User: The target is a response regulator transcription factor from Campylobacter concisus: MKKILLLSSDFEQNVILNASLYRFGFRMIQLKSASEVIKDFECGNRYDLYVFDVKARNLNLDLVKFIRDSQNITPIMLLLDVSVPSVFKRIYYARVNDFIIKPFCPEEFLFHVFRLCKVLLGSKFELKNGLVFDKDS
The starting design is an 80-residue minibinder: MSDDELFSEGNYVEGYFFVMKRVYKAFKAKGIDDKDKAFEEFVKETSKKTGISESSLRKSSNFKKFFKFLYKLFEELDKN
How does it sit?

Expert: Binder helix 2 lies against target Y92 and N97 through F99, and reaches R115 and L116. Helix 5 meets target P85, F88 and F99 through I101. None of these binders has been made or assayed; structures and outcomes alike are computed.

User: What do T50S and L73V do together?

Expert: Neither T50 in helix 3 nor L73 in helix 5 touches the target consistently. Computed binding goes up sharply, making this design the incumbent, the base for further mutations. V73 rests against target P85 and F88, while S50 still has no stable partner. Valine may fit that hydrophobic patch better, though neither mutation is tried alone.

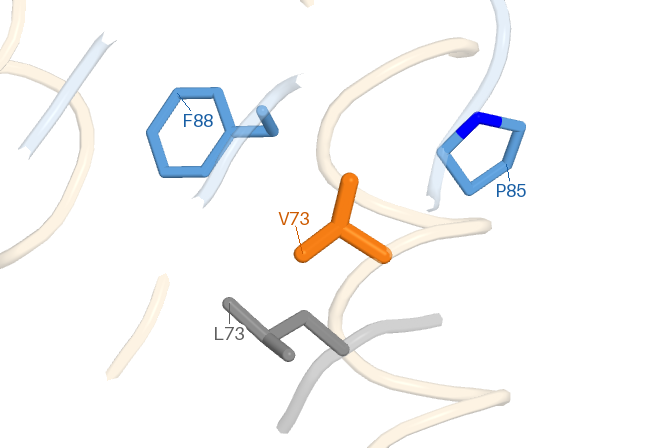
L73V by target P85 and F88, with the old side chain gray, the new orange and target residues blue. Only one of the repeated predictions is pictured each time, with dashes for its possible hydrogen bonds; the text counts only contacts that most of the models share.

User: What about G10M with I52M?

Expert: Both are loop positions: G10's backbone hydrogen-bonds to target N97, and I52 touches target F111 and R115. The design scores below the incumbent. M10 adds target P75, L116 and K118, but M52 loses R115, and binder S8 and N11 lose hydrogen bonds. Either methionine could be disturbing its loop.

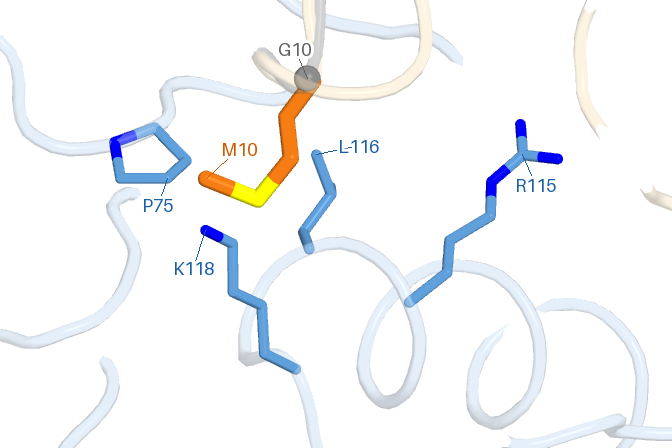
G10M beside target P75, R115, L116 and K118.

User: And L70R?

Expert: L70, in helix 5, leans on target F88. Computed binding goes down steeply. Arginine still reaches F88, but binder V13 loses that contact, and binder S60 and K65 lose hydrogen bonds. A charge probably suits this hydrophobic patch poorly.

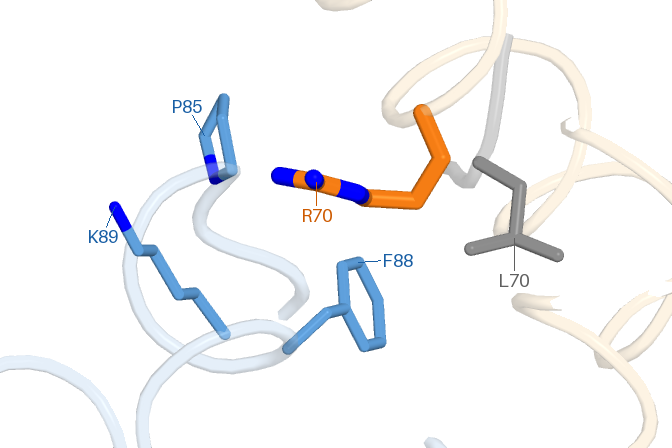
L70R near target P85, F88 and K89.

User: How does F69L fare?

Expert: F69, in helix 5, covers target S83, V84, P85, F88, F99 and I101. This design scores above the incumbent and replaces it. Leucine keeps all but I101, which binder K65 now touches, and binder N62 gains a hydrogen bond to target F99's backbone. Removing the ring may let the helix settle.

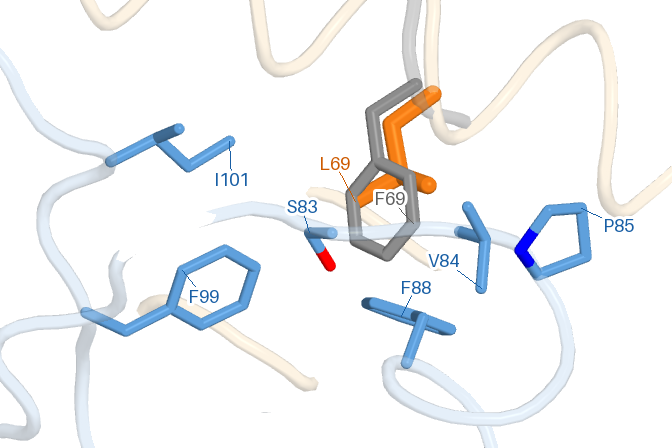
F69L among target S83, V84, P85, F88, F99 and I101.

User: What happens with V13A?

Expert: V13, in helix 2, nestles among target F88, Y92, N97, D98 and F99. Computed binding goes down. Alanine retains the backbone hydrogen bond with N97 but packs against F99 alone, probably leaving the pocket underfilled.

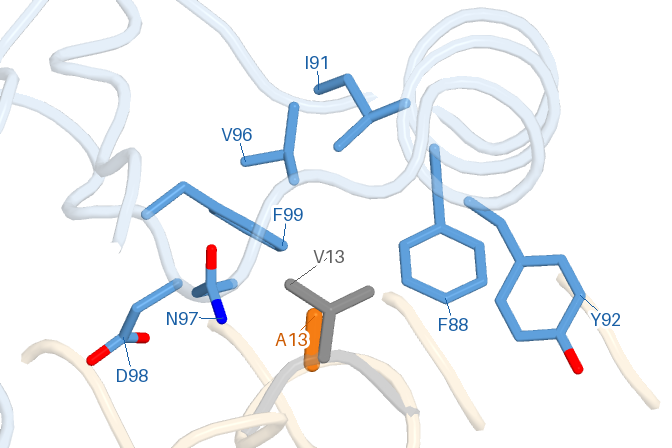
V13A among target F88, Y92, N97 and F99.

User: And F66T?

Expert: F66, in helix 5, touches target F99. Computed binding goes up, and this becomes the incumbent. Threonine touches the same residue, so the contacts do not explain the gain.

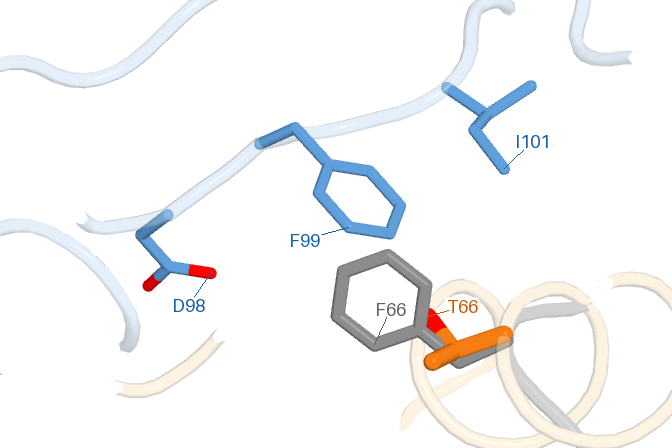
F66T beside target D98, F99 and I101.

User: What does E14R do?

Expert: E14, in helix 2, lies against target Y92. The design scores about level with the incumbent, which stays. Arginine adds a hydrogen bond to Y92's backbone while binder N11 loses its bond to target N97, possibly an even trade.

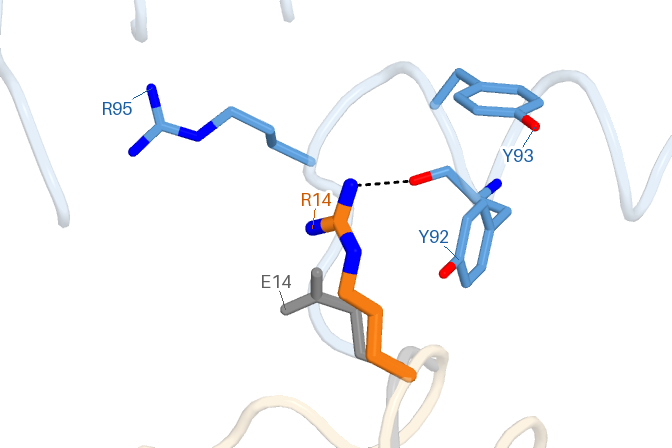
E14R near target Y92, Y93 and R95.

User: How about L69V?

Expert: L69 touches target S83, V84, P85, F88 and F99. Computed binding hardly moves, so leucine stays. Valine loses F99, and contacts elsewhere are both gained and lost. A smaller aliphatic side chain seems sufficient here.

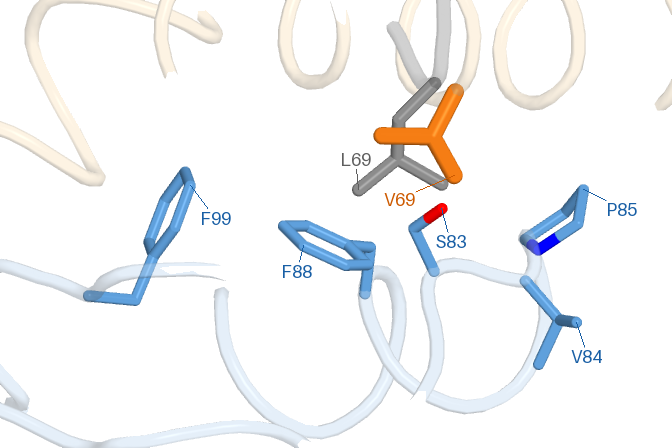
L69V among target S83, V84, P85, F88 and F99.

User: And Y12D with G51A?

Expert: Y12, in helix 2, pairs backbones with target N97 and rests on D98, R115 and L116; loop residue G51 grazes target S137. The design scores far below the incumbent. The binder sits differently, with D12 just brushing target K118, and A51 skimming target L121, K124 and F125. Losing the ring is a plausible cause, but G51A may contribute.

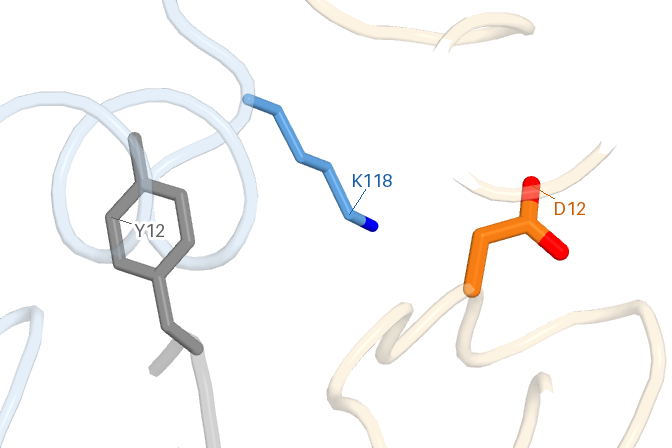
Y12D near target K118, with the old binder laid onto the new pose.

User: What about Y12R?

Expert: This replaces the same ring against target D98, R115 and L116. Computed binding goes down a long way. Arginine forms a salt bridge with target D98 and a hydrogen bond to H112, but loses L116 and sits near positively charged R115. Binder N11, Y16 and N62 also lose hydrogen bonds. Repulsion and lost aromatic packing probably outweigh the gains.

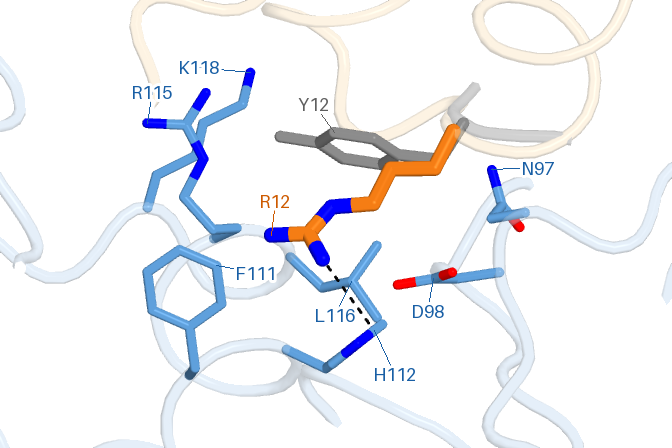
Y12R among target N97, D98, H112, R115 and L116.

User: How do N62H and L69I fare?

Expert: N62, in helix 5, hydrogen-bonds to target H112 and the backbones of F99 and I101; L69 covers the patch around target P85. The pair scores below the incumbent. Of those bonds, histidine keeps only the one to I101, while isoleucine touches just target S83 and F88. Binder K65 also loses its bonds to the target backbone. Either mutation could be responsible.

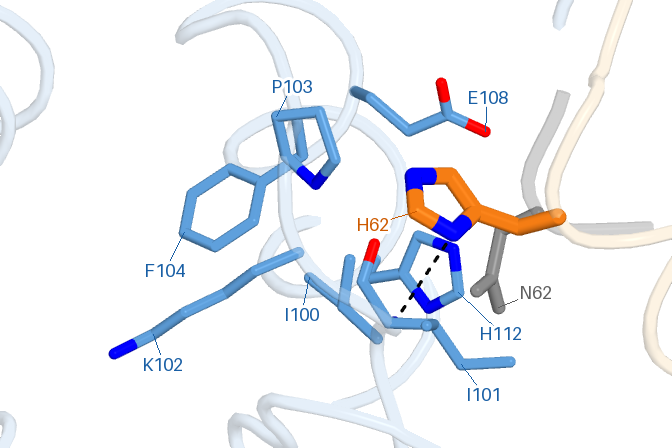
N62H near target I100, I101, E108 and H112.

User: And S61F?

Expert: S61, in helix 5, hydrogen-bonds through its backbone to target E108. Computed binding is essentially unchanged, and serine stays. Phenylalanine keeps that bond and adds nothing, suggesting the side chain matters little.

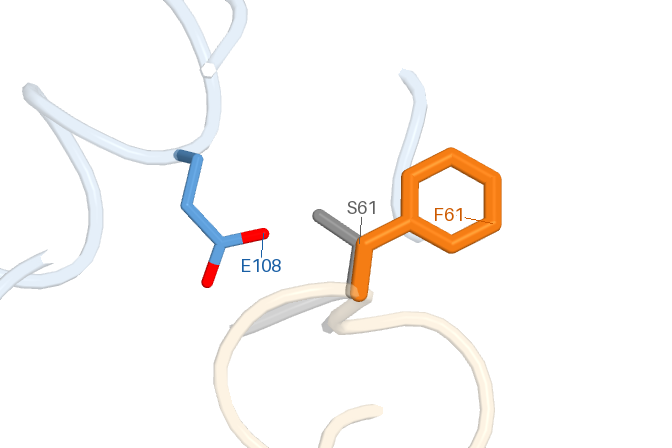
S61F beside target E108.

User: What does K72I do?

Expert: K72, in helix 5, only grazes target P85. The design roughly ties with the incumbent and is not kept. Isoleucine settles against P85 while binder L69 loses target F99, perhaps cancelling any benefit.

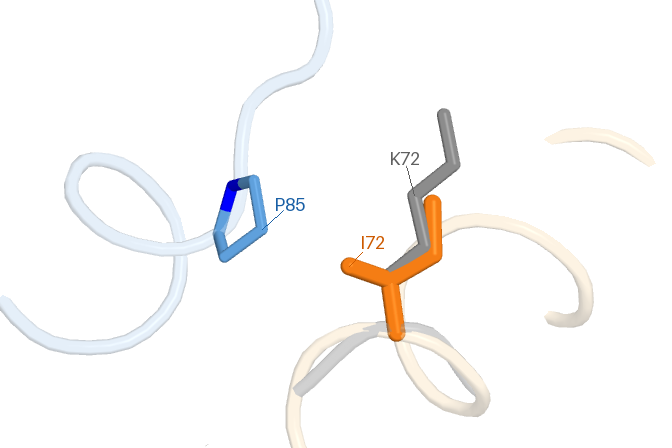
K72I beside target P85.

User: How about N11W with E14Y?

Expert: Loop residue N11 hydrogen-bonds to target N97, and E14 touches target Y92. Computed binding goes down heavily. The binder cannot be placed reliably, so its new contacts are unknown. Two large rings might crowd this edge, but their effects cannot be separated.

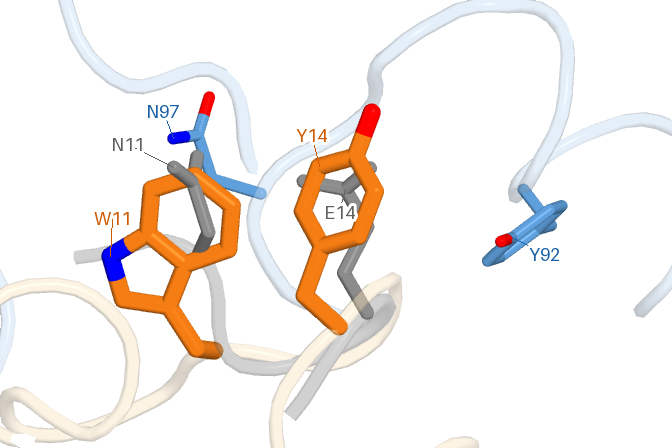
N11W and E14Y near target Y92 and N97, laid onto the earlier design's pose.

User: And Y16D with F17P?

Expert: In helix 2, Y16 hydrogen-bonds to target R115, and F17 lies against target F88 and Y92. This design scores far below the incumbent. No trustworthy placement emerges. Proline may break the helix, and both rings are gone, so the cause is uncertain.

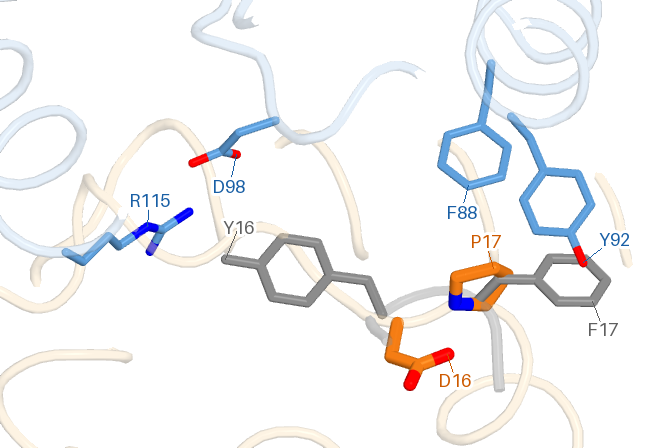
Y16D and F17P near target F88, Y92, D98 and R115, laid onto the earlier design's pose.

User: What happens with E14L?

Expert: E14's partner is target Y92. Computed binding holds about steady, so glutamate stays. Leucine also touches Y92, though binder V13 loses that contact and binder N11 loses its bond to target N97. Charge seems unimportant at position 14.

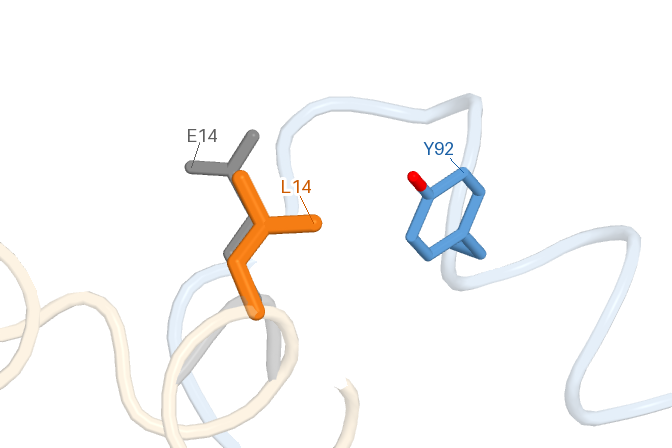
E14L beside target Y92.

User: Which design is best overall?

Expert: The incumbent carrying T50S, F66T, F69L and L73V scores far above the start, with a confidently predicted interface. Its sequence is: MSDDELFSEGNYVEGYFFVMKRVYKAFKAKGIDDKDKAFEEFVKETSKKSGISESSLRKSSNFKKTFKLLYKVFEELDKN

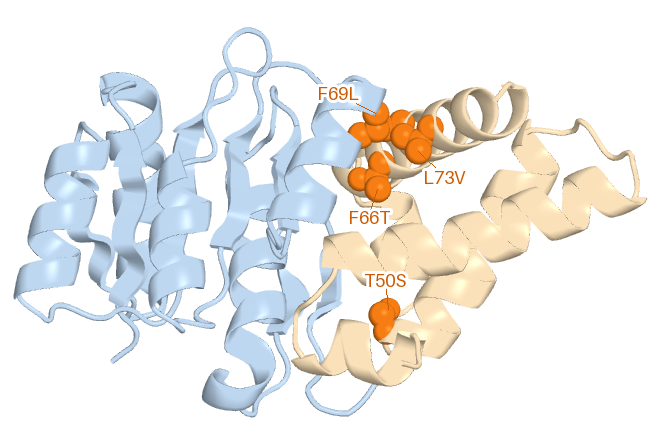
The final complex, target pale blue and binder pale orange, with side chains that differ from the start as orange spheres.

User: What does this target want from a binder?

Expert: The predictions favor two helices sharing the hydrophobic surface around target F88 and F99. On helix 2, they prefer tyrosine at 12, against target R115 and L116, and valine over alanine at 13, with both backbones bonded to target N97. On helix 5, they favor modest size: threonine at 66, leucine or valine at 69, and leucine at 70. Evidence for binder V73, the hydrogen-bonding N62 and the rings at 16 and 17 comes only from paired mutations. Binder positions 14, 61 and 72 tolerate the single mutations tried.

The predictions argue against arginine at 12 or 70 and phenylalanine at 66 or 69. Less certainly, they disfavor proline within helix 2 and added bulk at loop positions 10 and 11.